# Mutating an antibody Fv against a betaproteobacterial glutathione peroxidase

The target is a protein from Betaproteobacteria annotated as a glutathione peroxidase, possibly just one domain of it. All structures and binding effects described here are computed predictions, not laboratory measurements.

Target sequence: MTDTPARPEMPDRLSTDPRSPHHVRAIFEHDIGIRFNGKDRGDVAEYCISEGWIRVPAGKTVDRKGQPLLIKLKGTVEAYYR

Starting Fv: VH: QVQLQESGPGLVKPSETLSLTCTVSGGSINEYYNYWGWIRQPPGKGLEWIGSIDFMGITDYNPSLKSRVTISVDTSKNQFSLKMNSMTAADTAVYYCARGLRSEGSFSGGLGPHDFSYWGQGTLVTVSS VL: QSALTQPPSVSGAPGQRVAISCTGSSANIGAGKKVHWYQQLPRTAPKLLIYGNNQRLSGVPDRFSGSQSGTSASLVITGLQPEDEADYFCQSYDRSLEAAVFGTGTKVTVL

Modelled complex:
């Protein structure tokens, strides 16, 4: 009952990878938005606000395991619940 | 809250193609690591995964159905769809669309293991002459 | 010959404990693939209750719990309530079938 309305504060760093120490499943149960340099992006695999970066797929390039190859882009990051 | 709504015909003739659309509201299809799936349930029976697609258009299909299934996404309409060829009476079922989240950190090929956290209401599709 | 097998039914009186098994194999649960549990009330869509073997979704009562051991998993409902009467499905991934797989389903009856 008491866990139902709780939305965790958006953290300084958040990863979509379930094995990352920066992964918070409860956040992904809601509709979230990430802005990078003032523009919303839906392709963000990980962000860090204090360090000012996002990780996004480099096109359709994949690594040896078939996972998207991620690149880091430096800039201003905002994270919020929509 | 993310909401999903199936649409499409309730009746399909044998050998014809089923075409269903899932409209997503309260969220965007273009979000990373969200998986968009189709699952079916014959009346009074269990659940069968048909396939899933992600924001990049990468698909995984149940290999038992893969030869006749296509899942696609239309990001401008915030929709994803199912086409299933060569329908038979055995394909009569309630068809659900669903949102899933990745359940593994590392995997080989395709989308990898995921759950199904939100479901549409389902739509009954009957295959009959 | 389902990849995940469940008892067809279990029953209990209000307030009692019921357990639902999900029997898999070395190709799924025994390969470390996570188990998720769904509740399906009559004439409704399934609803995710437990993910990642034992993690309750927000809003799921703590009387629902999940566990995994070896090639099998279990959903336990304590303090059984009339509204718990539903079908319950486990779900995992099978690396041999290369597919998400659902259990055969269990009807829980509250006496």
């Amino acid at each position: 009952m008491t866990d139902t309305p709780a939305r965790p504060e958006m953290p300084d760093r958040l990863s979509t990878d379930p094995r990352s120490p920066h992964h918070v499943r409860a956040i992904f149960e809601h509709d979230i938005g990430i802005r990078f340099n003032g523009k919303d992006r839906g392709d963000v695999a990980e962000y860090c606000i204090s360090e000012g970066w996002i990780r996004v797929p480099a096109g359709k390039t994949v690594d040896r395991k078939g996972q998207p190859l991620l690149i880091k882009l430096k800039g201003t990051v905002e994270a919020y619940y929509r | 809250q993310v909401q999903l709504q199936e649409s499409g015909p309730g009746l399909v003739k044998p050998s014809e193609t089923l075409s269903l659309t899932c409209t997503v509201s309260g969220g965007s299809i273009n979000e990373y690591y969200n998986y968009w799936g189709w699952i079916r349930q014959p009346p009074g029976k269990g659940l069968e995964w048909i396939g899933s697609i992600d924001f990049m258009g990468i698909t995984d299909y149940n290999p038992s159905l893969k030869s006749r299934v296509t899942i696609s996404v239309d990001t401008s309409k915030n929709q994803f769809s199912l086409k299933m060829n060569s329908m038979t009476a055995a394909d009569t079922a309630v068809y659900y669309c669903a949102r899933g989240l990745r359940s593994e950190g590392s995997f080989s090929g395709g989308l990898g293991p995921h759950d199904f956290s939100y479901w549409g209401q389902g739509t009954l599709v009957t295959v009959s002459s | 010959q389902s990849a995940l097998t469940q008892p067809p039914s279990v029953s209990g009186a209000p307030g009692q404990r019921v357990a639902i098994s999900c029997t898999g194999s070395s190709a799924n649960i025994g390969a470390g693939k996570k188990v998720h549990w769904y509740q399906q009330l009559p004439r409704t869509a399934p609803k995710l209750l437990i993910y990642g073997n034992n993690q309750r979704l927000s809003g799921v009562p703590d009387r629902f719990s999940g566990s995994q051991s070896g090639t099998s998993a279990s959903l336990v409902i304590t303090g059984l309530q009339p509204e718990d009467e539903a079908d319950y499905f486990c779900q995992s991934y099978d690396r041999s079938l290369e597919a998400a797989v659902f259990g055969t389903g269990t009807k829980v009856t509250v006496l």

The site spans a helix carrying Arg25, Phe28 and Glu29, strand residues Ala45 and Pro57, and loops around Thr16, Asp43 and Lys65. The Fv approaches mainly through its VH loops.

Antibody residues are marked VH or VL and numbered sequentially along each chain; unmarked residues belong to the target. Each round is compared with the parent, the best design so far.

## Round 1

VH Gly105→Gln, in CDR-H3, is expected to hurt. The glycine only grazes Asp17, Pro18 and Arg19, yet the variant has no reliable binding orientation. The loop may need glycine's flexibility or small size, so it stays.

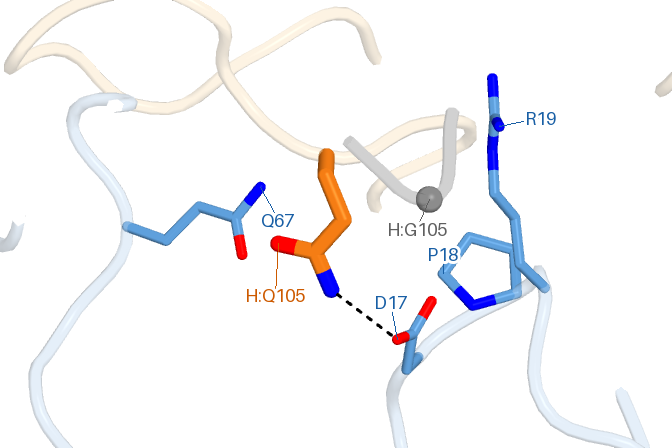
VH Gly105→Gln near Asp17, Pro18 and Arg19, with the old side chain gray, the new one orange and target residues blue. These views use one predicted model apiece and draw its polar contacts as dashes; the text follows the consensus of the predictions, so the two can differ.

## Round 2

VH Ser28→Gln leaves the modelled interface about as good as before. This CDR-H1 serine brushes Asp31, while the longer glutamine rests against Arg82. The new contact appears to add little, and the parent stands.

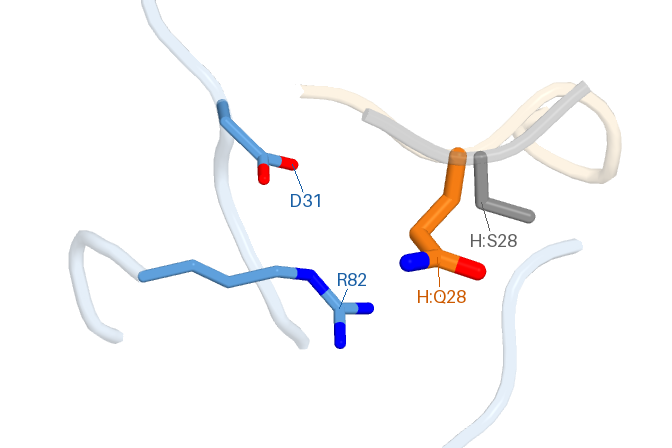
VH Ser28→Gln with Asp31 and Arg82.

## Round 3

With VH Tyr32→Thr, the modelled interface deteriorates. The CDR-H1 tyrosine lies against Thr16, Asp43, Val44, Ala45 and Pro57, and its backbone hydrogen-bonds to that of Gly42. With threonine, the Fv cannot be placed confidently. A short, branched side chain probably cannot cover the surface that the ring spans, and tyrosine is kept.

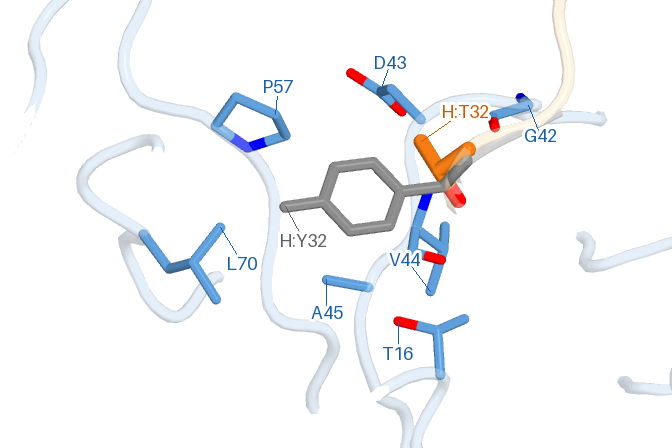
VH Tyr32→Thr laid onto the parent's pose, with Thr16, Gly42, Asp43, Val44, Ala45 and Pro57.

## Round 4

VH Tyr33→Trp, also in CDR-H1, gives a predicted gain. Tyrosine packs only against Thr16. Tryptophan keeps that contact and reaches Phe28 on the helix and the strand residues Ile32 and Ile34, so the larger ring plausibly buries a hydrophobic patch that was going unused. VH Tyr118 also gains a hydrogen bond to Glu29. This variant becomes the parent.

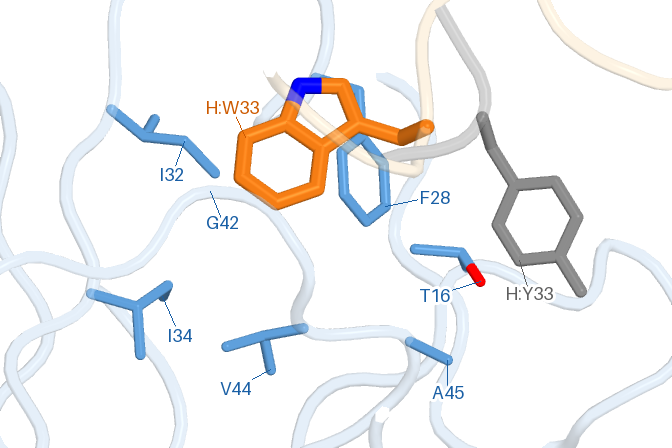
VH Tyr33→Trp with Thr16, Phe28, Ile32 and Ile34.

## Round 5

VH Glu104→Tyr, in CDR-H3, is a predicted loss. Glutamate skims Pro18, whereas tyrosine finds no stable partner and the Fv shifts. VH Leu111 gains packing on Pro18, but VH Arg102 loses it. The VH Arg99 salt bridge to Glu29 and the VH Phe107 backbone hydrogen bond to Gln67 also disappear. The shift seems to cost more than it returns, and the mutation is dropped.

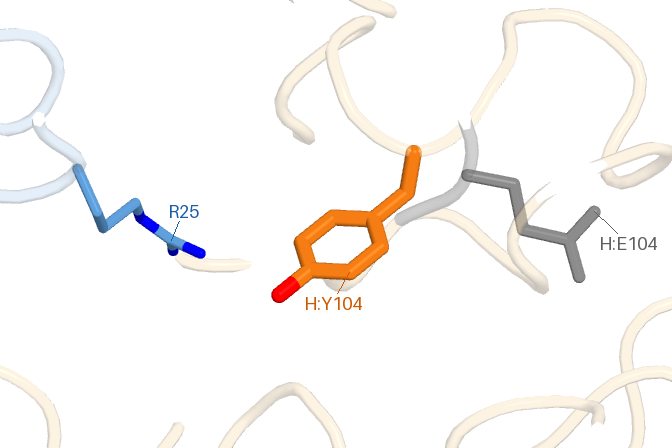
VH Glu104→Tyr with Arg25, the parent laid onto the new pose.

## Round 6

For VH Met56→Phe, the modelled interface deteriorates sharply. This CDR-H2 methionine packs against Pro57 and Pro68, with a backbone hydrogen bond to Lys60. Phenylalanine leaves no dependable model of the complex. A flexible chain may fit against the prolines where a rigid ring cannot, so methionine remains.

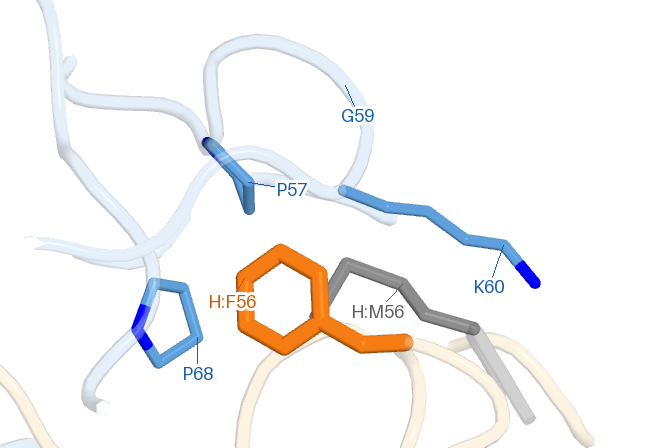
VH Met56→Phe laid onto the parent's pose, with Pro57, Lys60 and Pro68.

## Round 7

VH Gly109→Met, in CDR-H3, makes no appreciable predicted difference. Glycine's backbone hydrogen bond with the Lys65 backbone gives way to a glancing contact. Meanwhile VH Glu104 gains a salt bridge to Arg19, and VL Leu57 settles against Glu29. These changes may cancel, and the parent is unchanged.

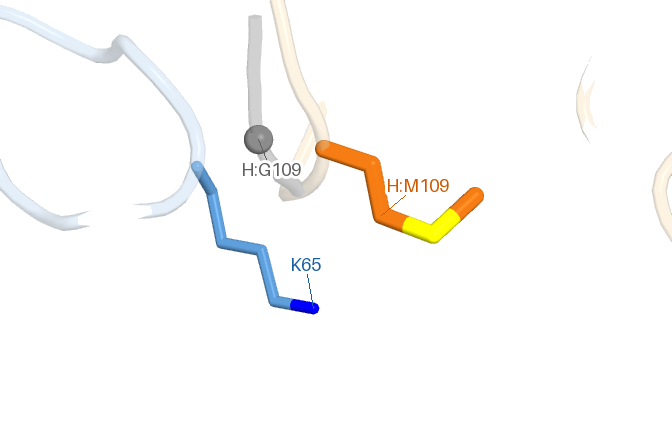
VH Gly109→Met with Lys65.

## Round 8

VH Leu101→Tyr is expected to hurt. Both side chains at this CDR-H3 position pack on Arg25 and Phe28, and tyrosine also reaches His23. VH Met56 gains packing on Lys60, and VL Ser58 a hydrogen bond to Glu29. However, VH Arg99 loses its bonds to Glu29 and the Phe28 backbone, and VH Tyr118 its hydrogen bond to Glu29. The bulkier ring may disturb this polar network along the helix. Leucine stays.

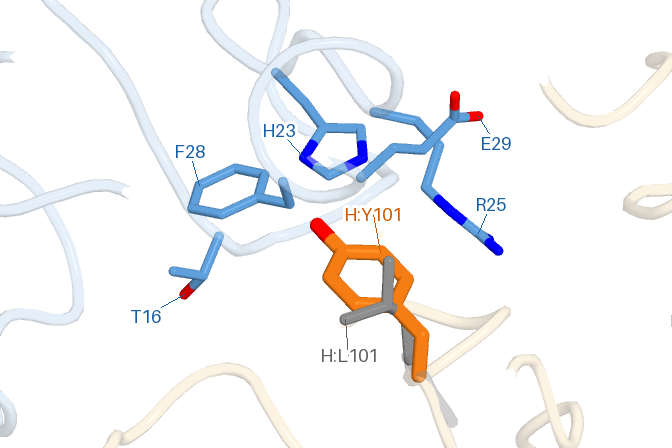
VH Leu101→Tyr with His23, Arg25, Phe28 and Glu29.

## Round 9

The framework mutation VL Tyr51→Asn brings a predicted loss. Asparagine still packs on Arg25, as tyrosine does, but the same VH Arg99 and VH Tyr118 bonds vanish as in round 8. A flat ring against the arginine may help position the Fv on the helix, so tyrosine is retained.

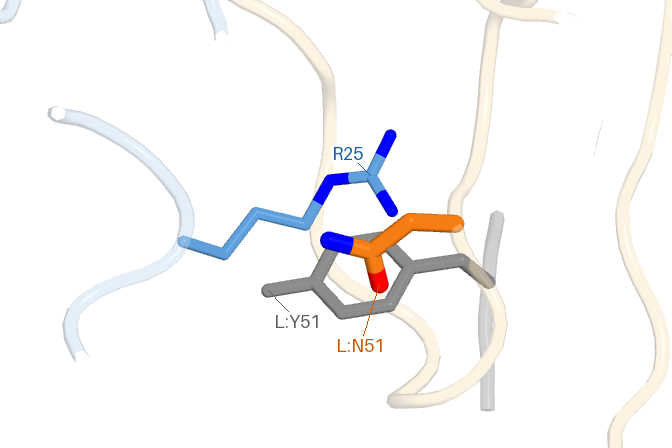
VL Tyr51→Asn with Arg25.

## Round 10

With VH Glu31→Arg, the modelled interface improves. This CDR-H1 glutamate pairs with Arg82 in the starting design, but in the parent it sits near the like-charged Asp31. Arginine turns that repulsion into a salt bridge, which probably outweighs its own closeness to Arg82. VL Leu57 gains packing on Glu29, while VH Arg99 loses its bonds to Phe28 and Glu29 and VH Arg102 leaves Pro18. The gain despite these losses suggests that the VH Arg99 bonds are not essential. This is the new parent.

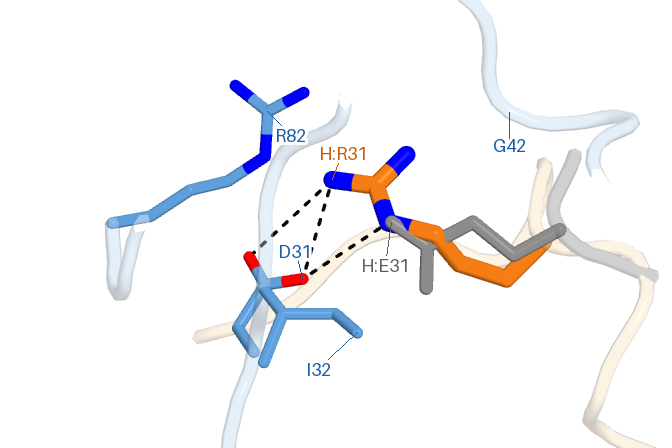
VH Glu31→Arg with Asp31 and Arg82.

## Round 11

VH Glu104→Tyr, now on the parent carrying VH Arg31, is again expected to hurt. This time the ring packs against Asp17, Pro18 and Gln67, where glutamate merely brushes Pro18. The added contacts do not explain the loss, and the parent stands.

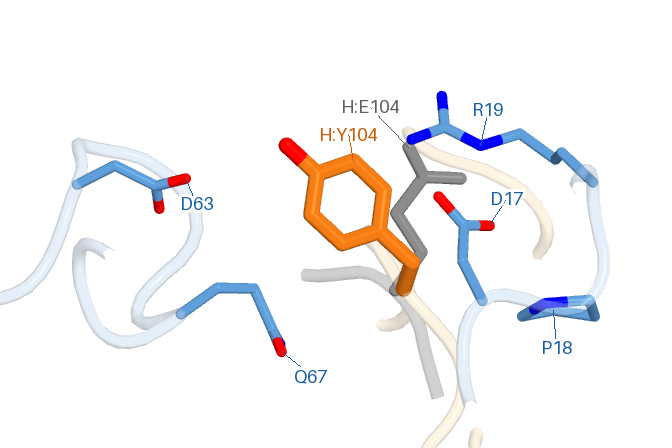
VH Glu104→Tyr with Asp17, Pro18 and Gln67.

## Round 12

Together, VH Tyr32→Trp/VH Leu101→Val/VL Ser58→Arg give a predicted loss. Tryptophan preserves the tyrosine's contacts, adds Pro68 and Leu70, and hydrogen-bonds to Thr16. The shorter valine keeps Arg25 but no longer reaches Phe28. In CDR-L2, serine's packing on Pro5 gives way to arginine's faint contacts with Thr4, Pro5, Glu29 and His30.

Elsewhere, VH Arg102 regains Pro18, and the VH Gly109 and VH Gly110 backbones bond to Lys65 and Gln67, respectively. Lost packing on Phe28 or Pro5 could be the cost, but no single mutation can be blamed. None is kept.

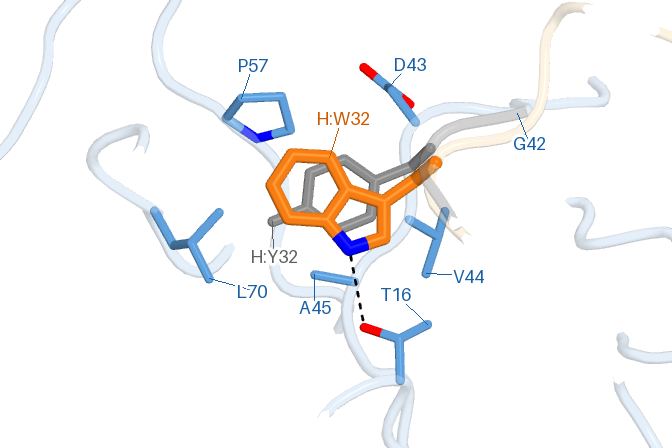
VH Tyr32→Trp with Thr16, Asp43, Val44, Ala45, Pro57 and Leu70.

## Round 13

VL Tyr51→His is predicted to be neutral. Histidine maintains the packing on Arg25 and adds a hydrogen bond to it. Set beside the asparagine result, this suggests that a ring matters more here than the extra bond. The parent keeps its tyrosine.

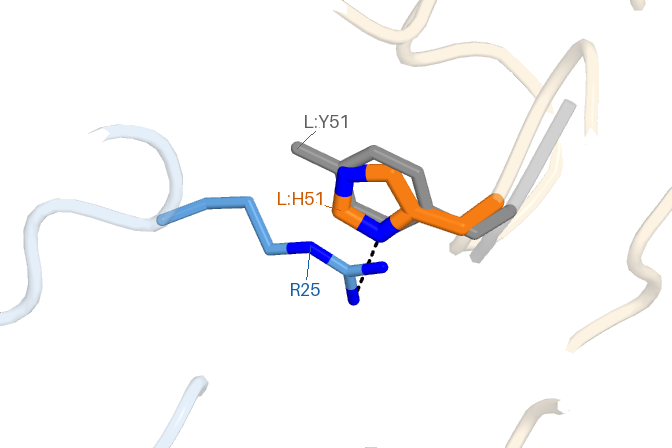
VL Tyr51→His with Arg25.

## Round 14

VH Tyr32→Lys produces a large predicted loss. Tyrosine's broad contact with Thr16, Asp43, Val44, Ala45 and Pro57 is replaced by no credible docking at all. Although Asp43 is nearby, a charged, flexible chain seems a poor substitute for a ring. Of the replacements tried, only the aromatic tryptophan holds the pose. Tyrosine stays.

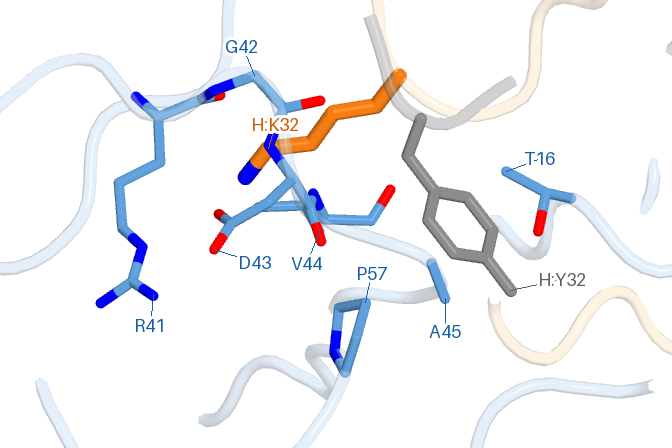
VH Tyr32→Lys laid onto the parent's pose, with Thr16, Asp43, Val44, Ala45 and Pro57.

## Round 15

With VH Glu104→Tyr/VH Ser108→Leu/VL Tyr51→His, the modelled interface improves. Where glutamate grazes Pro18, VH Tyr104 packs on Thr16, Asp17, Pro18 and Gln67. In CDR-H3, serine's light contacts with Lys65 and Gly66 become a light leucine contact with Lys65 alone. VL His51 again adds a hydrogen bond to the packing on Arg25, while VL Leu57 leaves Glu29.

On this same parent, VH Tyr104 alone is a predicted loss and VL His51 alone is neutral; VH Leu108 is untested alone. The leucine might reshape the loop so that the tyrosine sits better, but the gain can only be assigned to the combination. All three are carried forward.

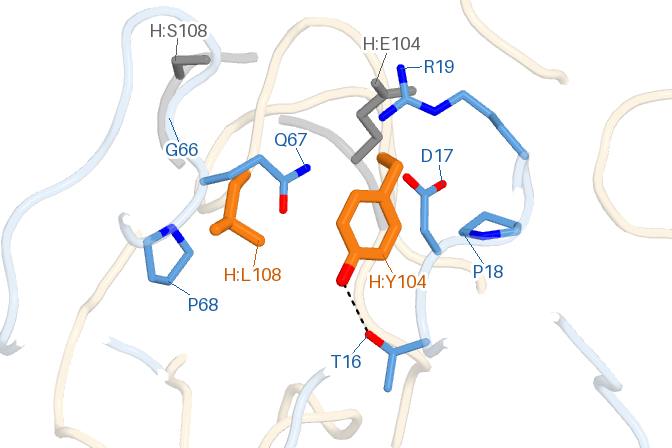
VH Glu104→Tyr/VH Ser108→Leu with Thr16, Asp17, Pro18 and Gln67.

## Round 16

VH Phe55→Tyr, in CDR-H2, is expected to hurt. Both rings pack on Asp43, so the contacts offer no clear reason. The added hydroxyl may shed water without finding a hydrogen-bond partner. Phenylalanine is retained.

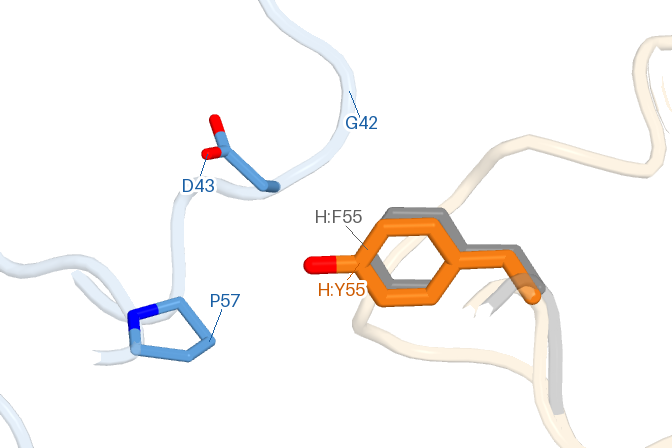
VH Phe55→Tyr with Gly42, Asp43 and Pro57.

## Round 17

VL Ala100→Leu has essentially no predicted effect. Neither side chain at this CDR-L3 position makes lasting contact with the target. VH Tyr32 trades Leu70 for Pro68, and VH Arg99 gains a hydrogen bond to the Glu29 backbone. These adjustments seem inconsequential, and the parent stands.

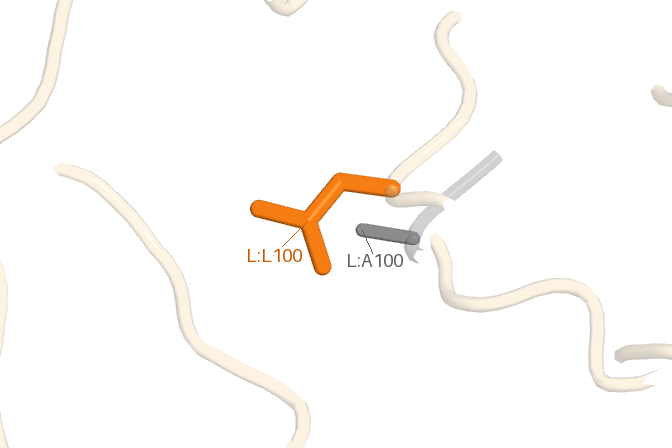
VL Ala100→Leu, with no target residue close enough to be drawn.

## Round 18

For VH Phe55→Tyr/VH Leu111→Phe/VH Pro113→Gly, the modelled interface deteriorates. VH Tyr55 packs on Asp43 as phenylalanine does. In CDR-H3, VH Phe111 skims only Lys65, where leucine also brushes Gly66, and neither residue at VH position 113 engages the target. VH Met56 loses its packing on Pro57. VH Tyr55 is a predicted loss by itself and could account for the result, leaving the other two mutations unresolved. The set is discarded.

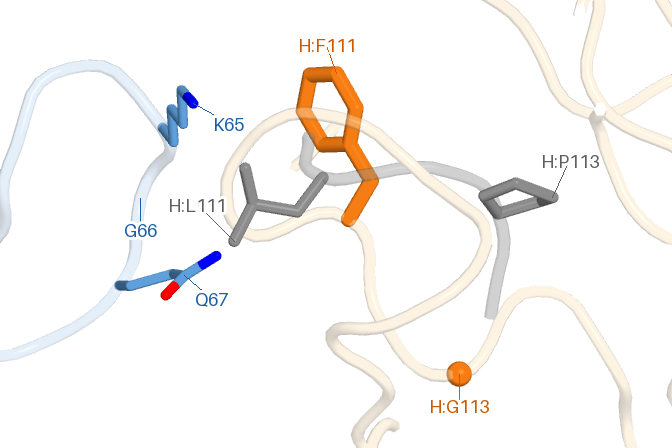
VH Leu111→Phe/VH Pro113→Gly with Lys65, Gly66 and Gln67.

## The resulting design

The best design is the round 15 variant, carrying VH Glu31→Arg/VH Tyr33→Trp/VH Glu104→Tyr/VH Ser108→Leu/VL Tyr51→His. Its interface is modelled with confidence and represents a large predicted gain over the start.

Final Fv: VH: QVQLQESGPGLVKPSETLSLTCTVSGGSINRYWNYWGWIRQPPGKGLEWIGSIDFMGITDYNPSLKSRVTISVDTSKNQFSLKMNSMTAADTAVYYCARGLRSYGSFLGGLGPHDFSYWGQGTLVTVSS VL: QSALTQPPSVSGAPGQRVAISCTGSSANIGAGKKVHWYQQLPRTAPKLLIHGNNQRLSGVPDRFSGSQSGTSASLVITGLQPEDEADYFCQSYDRSLEAAVFGTGTKVTVL

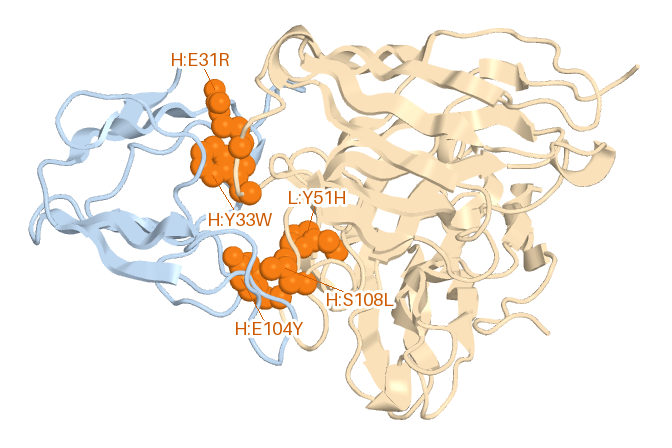
The whole final complex, with the target pale blue, the Fv pale orange and side chains that differ from the start as orange spheres.

## What this target wants from a binder

The predictions favor an interface centered on CDR-H1. VH Tyr32 spreads a ring across Thr16, Asp43, Val44, Ala45, Pro57 and Leu70, while VH Trp33 supplies a larger one for Phe28, Ile32 and Ile34. At VH position 31, arginine facing Asp31 is preferred to glutamate.

In CDR-H2, the models favor phenylalanine at VH position 55 against Asp43 and flexible methionine at VH position 56 against Pro57 and Pro68. On the helix, VH Leu101 covers Arg25 and Phe28, and Arg25 also takes a salt bridge from VH Asp115 and a ring, tyrosine or histidine, at VL position 51. VH Tyr104 against the Thr16–Pro18 loop is favored only in company with VH Leu108 and VL His51.

The predictions argue against threonine or lysine at VH position 32, tyrosine at VH positions 55 and 101, phenylalanine at VH position 56, glutamine in place of VH Gly105 and asparagine at VL position 51. Larger side chains at VH positions 28 and 109 and VL position 100 bring no expected benefit, and extra contacts alone are an unreliable guide to predicted binding.